Designing a nanobody against AdhR

Our target is AdhR, a bacterial helix-turn-helix transcriptional regulator. Its sequence, possibly just one domain, is: MSKSYSIGEVATMTKLSIPTIRYYDKEGLIPELKKDASGARCFDDQNLGALEMIECLKTAGMSIKDIKTFMQWNLEGDTTLKKRRDFFDQLHVTVLAQMAAYNEPR

The site spans helices bearing Ile7, Ile18, Pro19, Thr20, Arg22, Tyr23 and Lys26, strands bearing Lys35, Asp36 and Arg41, and nearby loops.

We start from this nanobody: EVQLVESGGGLVQPGGSLRLSCAASGRTDSIDEMGWFRQAPGQEREFVALISFDDNDPDYSDSAKGRFTISRDNAKNTVYLQMNSLKPEDTGVYFCAASSSDSPLLYYWGQGTQVTVSS

Folding the sequences together gives this model.
């Protein structure tokens, strides 16, 4: 039995604002998000996972453009596994560099 | 600044209908979305419906979909909420909200209009 959530429920569950969730969708970051007959967005568990991933990547310092690229590779499955791993490895290095810079004397 | 003025609230019996209007003024050229939230006494403000200005892309809460319809007049900075099949649970103050391209994660709020559904 698949679950479906309204955008209001998703906002409560994720602690994201509704404009933020709509923005992520309009930027193409939430793959395969469906709408019902009334035009309301219907989120499944896979869509919730995508939102959590987007927030994780954003917190790690990724631009919206790079997040979009990563989410698209994720949809393509195993053919992009190495690309996703390499991209994440580079992001980790960037985050460590930013943390080191933050701690430097000014 | 954006100023929002709601109208159309009132008292209605269960099963009835109301149509809310919200007119925007000020820096309206930067508005991305407008819509409606509602608040019952002692409750947090909750989402009802939104519509985007560039493509009229709506969204609804689970309680609103199928009963409420959000629309806008493309020639005016006005949004409407047609509320049908009203229930006592729909009672509350309905606030118009707008987001802008300057701060797309922030809402401007109206003063609210009371909707009361009572037998």
């Amino acid at each position: 039995m698949s679950k479906s959530y309204s955008i209001g429920e998703v906002a409560t569950m994720t602690k994201l604002s509704i404009p933020t969730i709509r923005y992520y969708d309009k930027e193409g970051l939430i793959p395969e998000l469906k709408k019902d007959a009334s035009g309301a967005r219907c989120f499944d568990d896979q869509n919730l996972g995508a939102l959590e991933m987007i927030e994780c990547l954003k917190t790690a310092g990724m631009s919206i453009k790079d997040i979009k690229t990563f989410m698209q590779w994720n949809l393509e499955g195993d053919t992009t596994l190495k690309k996703r791993r390499d991209f994440f490895d580079q992001l980790h290095v960037t985050v460590l560099a930013q943390m080191a810079a933050y701690n430097e004397p000014r | 600044e954006v100023q929002l003025v709601e109208s159309g609230g009132g008292l209605v019996q269960p099963g009835g209908s109301l149509r809310l209007s919200c007119a925007a003024s000020g820096r309206t050229d930067s508005i991305d979305e407008m819509g409606w939230f509602r608040q019952a006494p002692g409750q947090e403000r909750e989402f009802v419906a939104l519509i985007s200005f560039d493509d009229n892309d709506p969204d609804y809460s689970d309680s609103a979909k199928g009963r409420f319809t959000i629309s806008r007049d493309n020639a005016k900075n006005t949004v409407y909420l047609q509320m049908n099949s009203l229930k006592p649970e729909d009672t509350g103050v309905y606030f118009c909200a707008a987001s802008s391209s300057d701060s797309p994660l922030l809402y401007y709020w109206g003063q609210g209009t009371q909707v009361t559904v009572s037998s």

Numbering runs sequentially along each chain, not by an antibody scheme. Nothing here has been made or tested; structures and outcomes alike are computed. Each round mutates the incumbent, our best binder so far, and only an improvement replaces it.

We begin in the binder's CDR2, where Ser52 grazes target Arg22 and Lys26. What does Ser52→Ile do to affinity?

Prediction: It lowers it. No reliable pose emerges, so we can only suspect that a branched, greasy side chain fits poorly beside these charges.

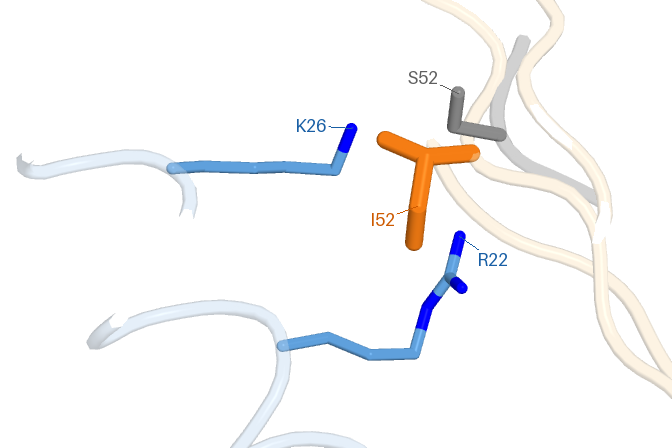
Ser52→Ile is overlaid on the earlier pose, with the old side chain gray, the new one orange, and target Arg22 and Lys26 blue. Only one of the repeated predictions is pictured each time, with dashes for its possible hydrogen bonds; the text follows the consensus of the predictions, so the two can differ.

Binder Asp57 forms salt bridges with target Lys26, Lys35 and Arg41, binder Asp59 with Arg22 and Arg41, and binder Tyr107 rests against target Pro19. Can you tell me whether Asp57→Arg/Asp59→Gly/Tyr107→Asp binds less or more avidly than the incumbent?

Prediction: Less avidly. The binder's placement is uncertain. Stripping two acids from a basic patch is a plausible cause, though we cannot separate the three mutations.

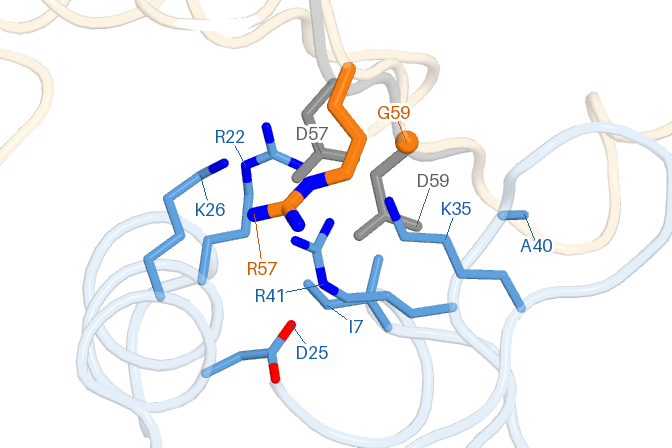
Asp57→Arg/Asp59→Gly is overlaid on the earlier pose near target Arg22, Lys26, Lys35 and Arg41.

Leu50, in CDR2, leans on target Arg22. Does Leu50→Met compromise binding?

Prediction: Yes, it does. Methionine is also hydrophobic, though longer and more flexible, and without a dependable pose we have no contacts to explain the loss.

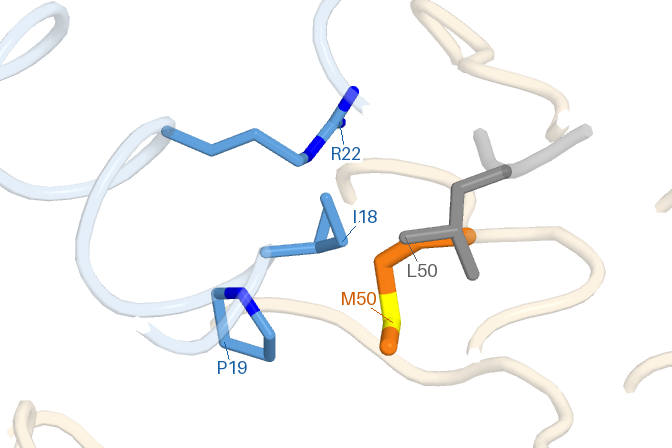
Leu50→Met appears with target Ile18, Pro19 and Arg22.

In CDR1, Glu33 lies against target Arg22 and pairs with its charge. Would you say Glu33→Trp binds more tightly or more loosely?

Prediction: More loosely. The geometry is unresolved, but tryptophan cannot keep the salt bridge, and its bulk may add to the cost.

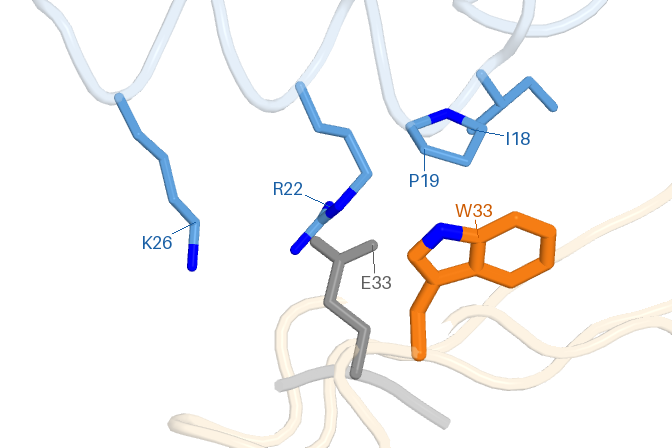
Glu33→Trp appears with target Ile18, Pro19, Arg22 and Lys26.

Return to binder Ser52, at the edge of target Arg22 and Lys26. If I introduce Ser52→Tyr, does binding go down?

Prediction: Yes, it drops, again without a trustworthy pose. Since isoleucine and tyrosine both lose to serine, this position probably has little spare room.

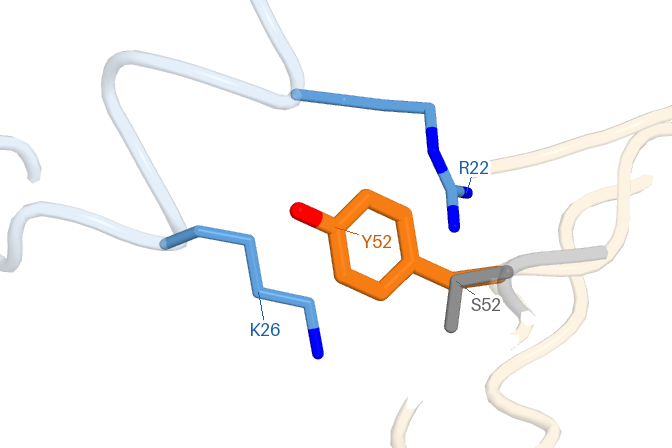
Ser52→Tyr is shown beside target Arg22 and Lys26.

Pro58, in CDR2, only brushes target Arg22, Ser38, Gly39 and Arg41. What does Pro58→Trp do to affinity?

Prediction: It lowers it. We cannot place this variant with confidence; perhaps so large a ring disturbs the binder's flanking aspartates.

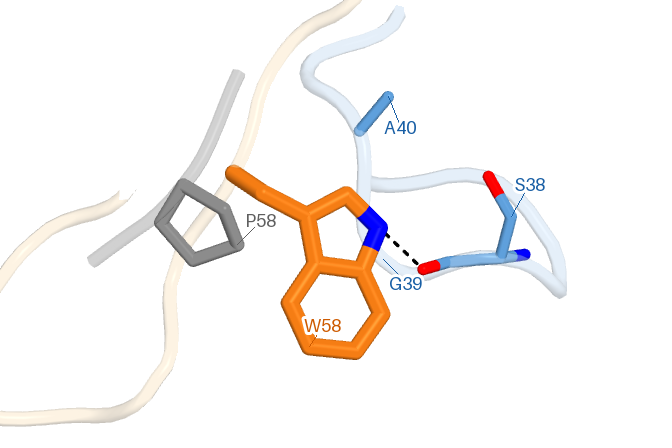
Pro58→Trp is shown beside target Ser38, Gly39 and Ala40.

This round revisits binder Glu33 and its salt bridge to target Arg22. Does Glu33→Asp bind less or more avidly than the incumbent?

Prediction: More avidly, and it becomes the incumbent. Asp33 keeps both the packing and the bridge to Arg22 and adds a bridge to target Lys26, while binder Asp55 loses its own to that lysine. The shorter acid seems to position the same charge better.

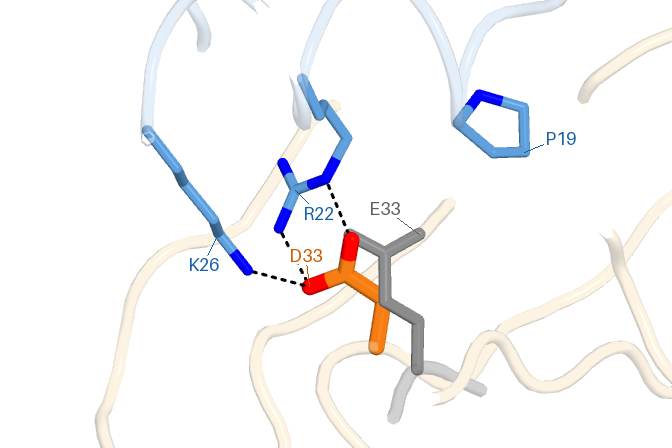
Glu33→Asp appears with target Pro19, Arg22 and Lys26.

Over in CDR3, Leu105 sits against target Thr20. Does Leu105→Asp compromise binding?

Prediction: No, it is a large improvement, and we carry it forward. Asp105 hydrogen-bonds to target Ser17 and Thr20, and binder Tyr60 gains contact with target Ser38. The likely lesson is that these hydroxyls prefer a hydrogen-bond acceptor to a hydrocarbon.

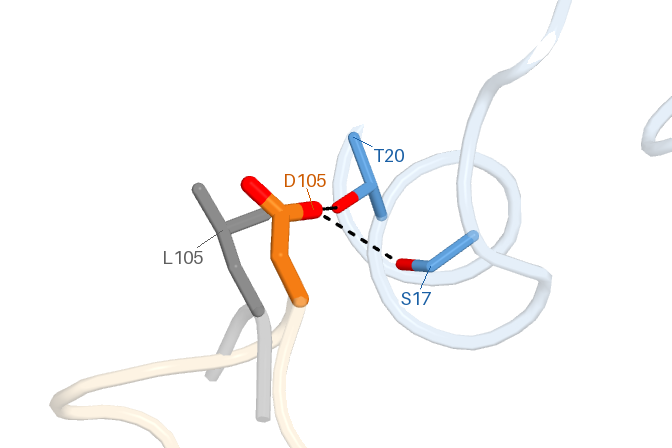
Leu105→Asp is shown with target Ser17 and Thr20, the old binder overlaid on the new pose.

Binder Asp32 has no lasting target contact, Pro58 still skims the surface, and Pro104 makes a backbone hydrogen bond to target Ser17. Would you expect Asp32→Tyr/Pro58→Ala/Pro104→Leu to bind more tightly or more loosely?

Prediction: More tightly, so all three join the incumbent. Tyr32 meets target Tyr23, Leu104 keeps the backbone bond while covering target Pro19, Thr20 and Tyr23, and Ala58 stays peripheral. Binder Asp57 gains a bridge to target Arg22, while binder Asp33 and Asp105 lose their links to target Lys26 and Ser17, respectively. Added nonpolar contact may explain the gain, but no single mutation can claim it.

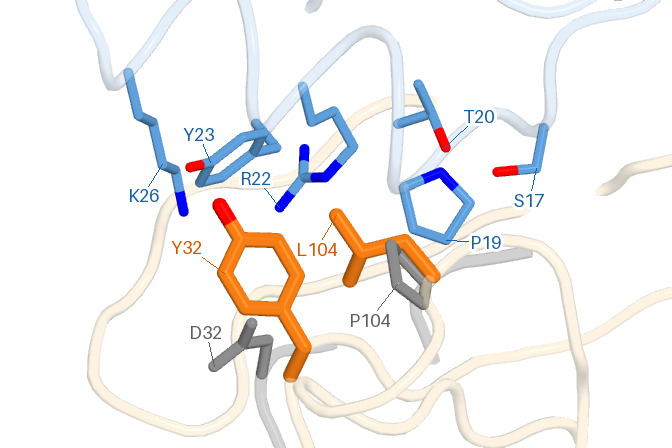
Asp32→Tyr/Pro104→Leu appears with target Ser17, Pro19, Thr20 and Tyr23.

Binder Tyr32 now touches target Tyr23, binder Asp59 bridges target Arg22 and Arg41, and binder Tyr107 touches target Pro19. If I introduce Tyr32→Lys/Asp59→Gln/Tyr107→Trp, does binding go down?

Prediction: Yes, sharply, and no clear pose remains. Removing an acid and adding a base probably suits this basic site poorly, although the blame may be shared among all three.

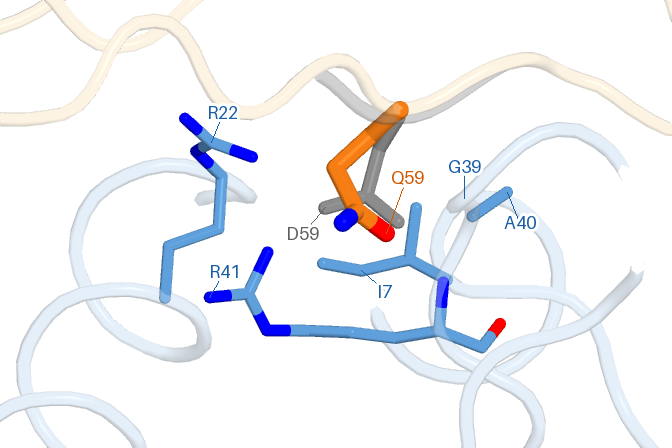
Asp59→Gln is overlaid on the earlier pose near target Ile7, Arg22 and Arg41.

Now take binder Asp59 alone. Besides bridging two arginines, it touches target Ile7 and hydrogen-bonds to the backbone of target Arg41. What does Asp59→Tyr do to affinity?

Prediction: It lowers it greatly. Tyrosine lies against Ile7, Arg22 and Arg41 and hydrogen-bonds to Arg41, but both salt bridges vanish, and binder Phe47, Ser52 and Asp57 each lose a contact. Packing apparently cannot replace charge here.

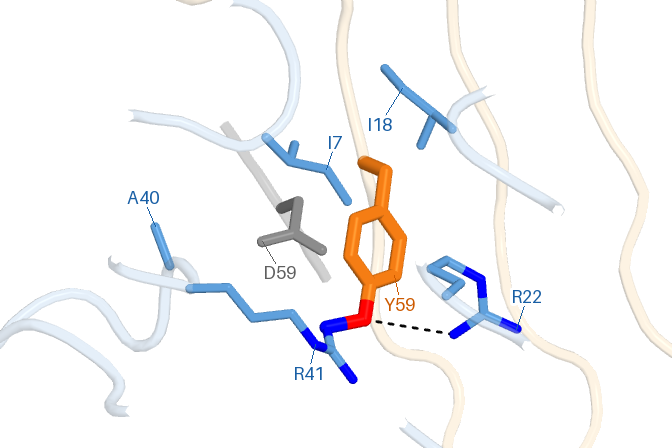
Asp59→Tyr appears with target Ile7, Arg22 and Arg41.

Binder Asp33 pairs with target Arg22, binder Asp57 with the whole basic cluster, and binder Asp105 hydrogen-bonds to target Thr20. May I ask whether Asp33→Asn/Asp57→Asn/Asp105→Pro binds less or more avidly?

Prediction: Far less avidly, with no settled pose. Asparagine keeps roughly the shape of aspartate without its charge, which suggests an electrostatic loss, but the proline could also be responsible.

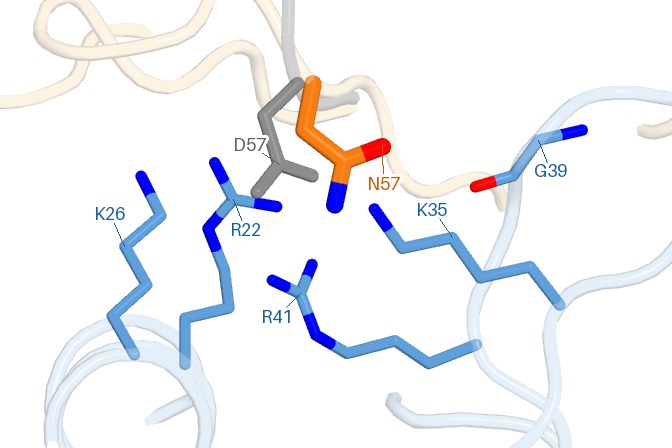
Asp57→Asn is overlaid on the earlier pose near target Arg22, Lys26, Lys35 and Arg41.

Ser99, in CDR3, nestles against target Pro19. Does Ser99→Tyr compromise binding?

Prediction: Yes, severely. Tyr99 still touches Pro19, but binder Asp33 loses that contact and binder Phe47 leaves target Ile7, while other contacts form. Crowding is possible, though this mixed exchange does not readily explain so large a drop.

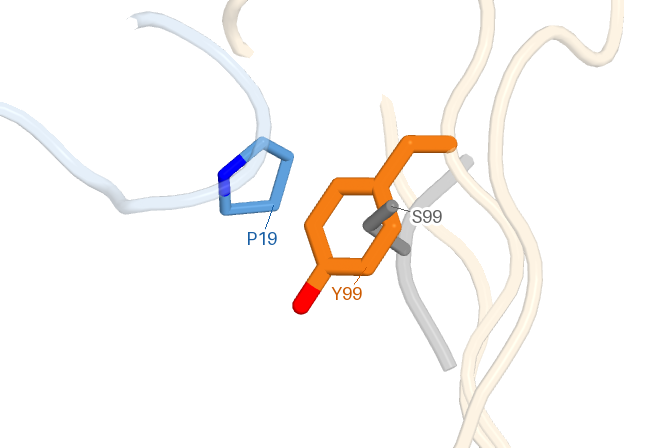
Ser99→Tyr is shown beside target Pro19.

Binder Leu104 covers target Pro19, Thr20 and Tyr23, with its backbone bonded to target Ser17. Would you tell me whether Leu104→Gly binds more tightly or more loosely?

Prediction: Much more loosely. Glycine scarcely reaches Pro19 and Tyr23, and the backbone bond is gone. This single mutation shows that leucine matters in the incumbent, probably by filling space and steadying the loop.

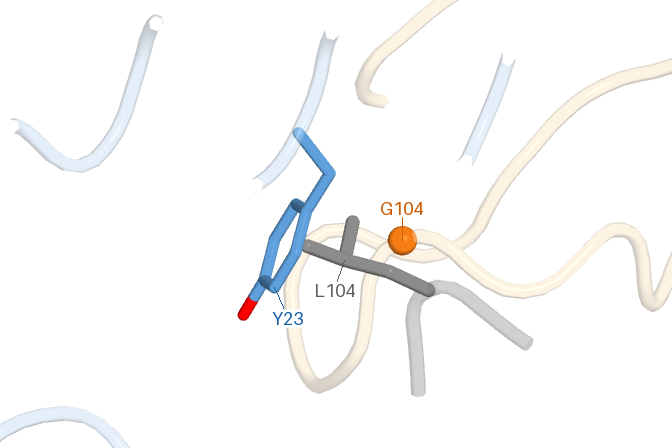
Leu104→Gly is shown with target Tyr23, the old binder overlaid on the new pose.

Binder Leu50 now rests on target Ile18 and Pro19, while binder Asp59 holds its two arginines and Asp105 its threonine. If I introduce Leu50→Val/Asp59→Gln/Asp105→Tyr, does binding go down?

Prediction: Yes, steeply. With no credible pose to inspect, we may suspect the two lost carboxylates, without clearing the shorter valine.

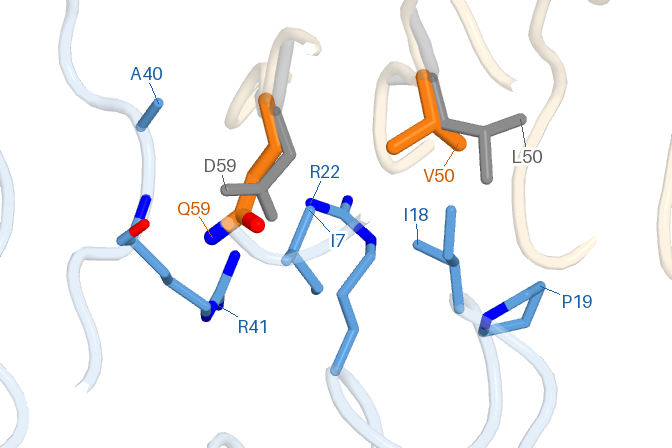
Leu50→Val/Asp59→Gln is overlaid on the earlier pose near target Ile18, Pro19, Arg22 and Arg41.

Binder Asp55 lightly touches target Lys26, binder Asp59 bridges target Arg22 and Arg41, and binder Ser99 contacts target Pro19. What does Asp55→Pro/Asp59→Glu/Ser99→Arg do to affinity?

Prediction: It lowers it greatly and leaves the pose in doubt. Glutamate keeps the charge but may be too long; equally, proline may distort CDR2, or arginine may be too bulky at position 99.

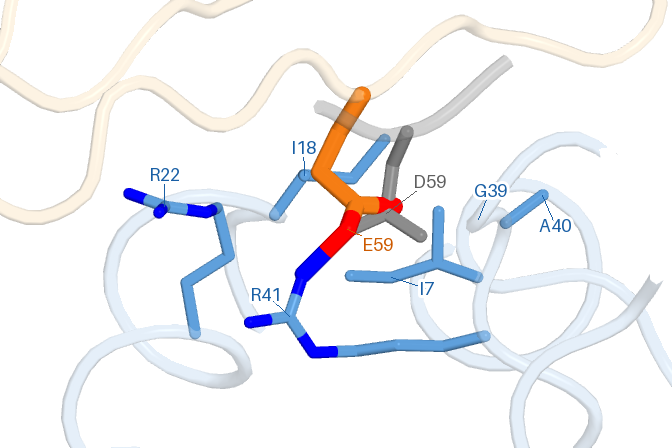
Asp59→Glu appears with target Ile7, Arg22 and Arg41.

Thr28, in CDR1, makes no persistent contact with the target. Does Thr28→Ile bind less or more avidly?

Prediction: About equally avidly, so the incumbent stays. Isoleucine finds no partner either, presumably because the position lies outside the interface.

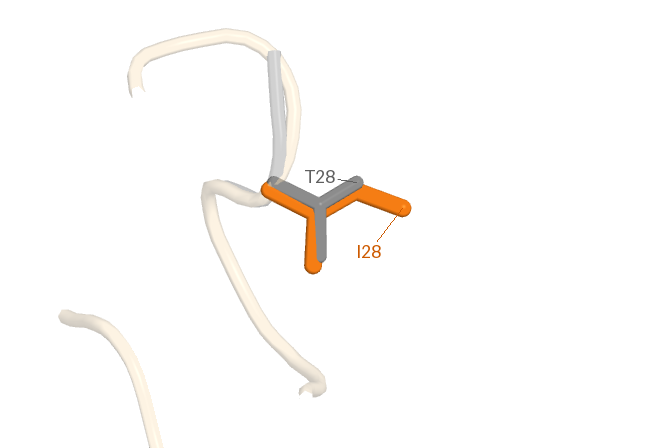
Thr28→Ile is shown with no target residue near enough to draw.

Binder Met34 and Asp102 have no regular target partners, while Tyr107 leans on target Pro19. Does Met34→Ile/Asp102→Glu/Tyr107→Gln compromise binding?

Prediction: No, it roughly matches the incumbent, which we keep. None of the new residues holds a target contact, but binder Leu106 now meets Pro19, perhaps making up for the tyrosine.

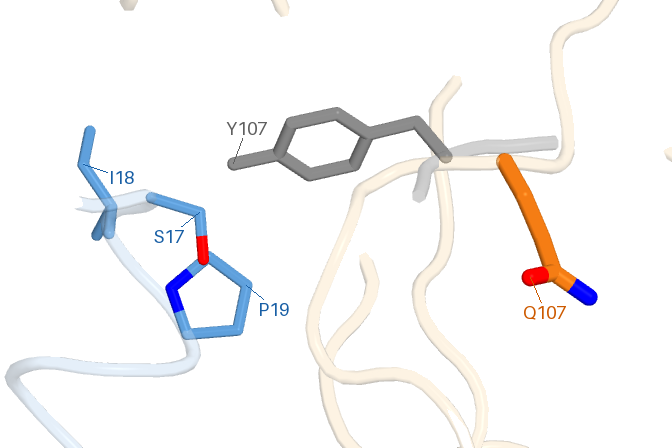
Tyr107→Gln appears with target Ser17, Ile18 and Pro19.

Binder Tyr32 touches target Tyr23, binder Asp57 bridges target Arg22, Lys26, Lys35 and Arg41, and binder Ala58 skims the surface. Would you say Tyr32→Lys/Asp57→Trp/Ala58→Gly binds more tightly or more loosely?

Prediction: Far more loosely, and the binder shifts. Lys32 pairs with target Glu27, Trp57 lies on target Ser38, Gly39 and Ala40, and Gly58 loses touch. The new contacts probably cannot repay the four salt bridges lost at position 57, though that mutation is not isolated.

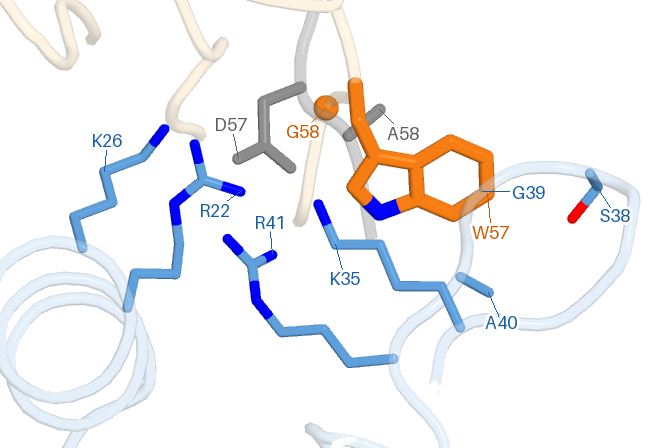
Asp57→Trp/Ala58→Gly appears with target Arg22, Lys26, Lys35 and Ser38 through Arg41.

The best design overall carries Asp32→Tyr/Glu33→Asp/Pro58→Ala/Pro104→Leu/Leu105→Asp. It is predicted to bind far better than the start, with moderate confidence in its modelled interface. Its sequence is: EVQLVESGGGLVQPGGSLRLSCAASGRTDSIYDMGWFRQAPGQEREFVALISFDDNDADYSDSAKGRFTISRDNAKNTVYLQMNSLKPEDTGVYFCAASSSDSLDLYYWGQGTQVTVSS

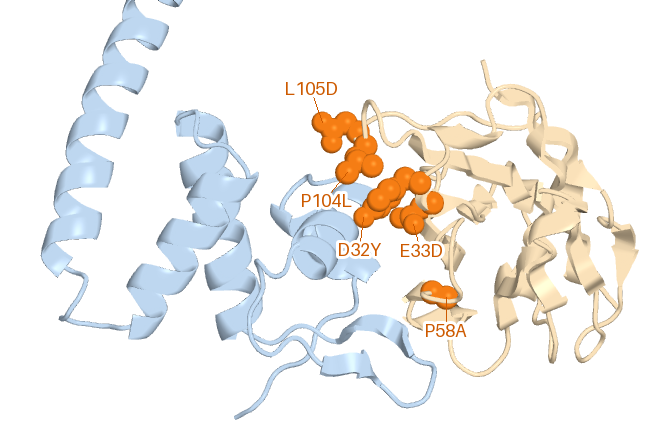
The final complex has the target in pale blue, the binder in pale orange, and side chains changed from the start as orange spheres.

So what does AdhR want from a binder? The predictions favor short acids at binder positions 33, 57 and 59, facing the target's cluster of Arg22, Lys26, Lys35 and Arg41. Single mutations support this at 33 and 59, while the case for 57 rests on its contacts and on combined mutations. They also favor aspartate over leucine at binder position 105, where it hydrogen-bonds to target Thr20.

Beside these polar contacts, the favored design covers target Pro19, Thr20 and Tyr23 with binder Leu104, joined on Tyr23 by the ring of binder Tyr32. Binder Phe47 and Leu50 supply hydrophobic contact across target Ile7, Ile18 and Pro19, while binder Tyr107 appears replaceable.

And what should you avoid? The predictions argue against removing the interface acids, trimming Leu104 to glycine, swapping Leu50 for methionine, or putting bulky side chains at binder positions 52, 58 and 99, where small residues fare better.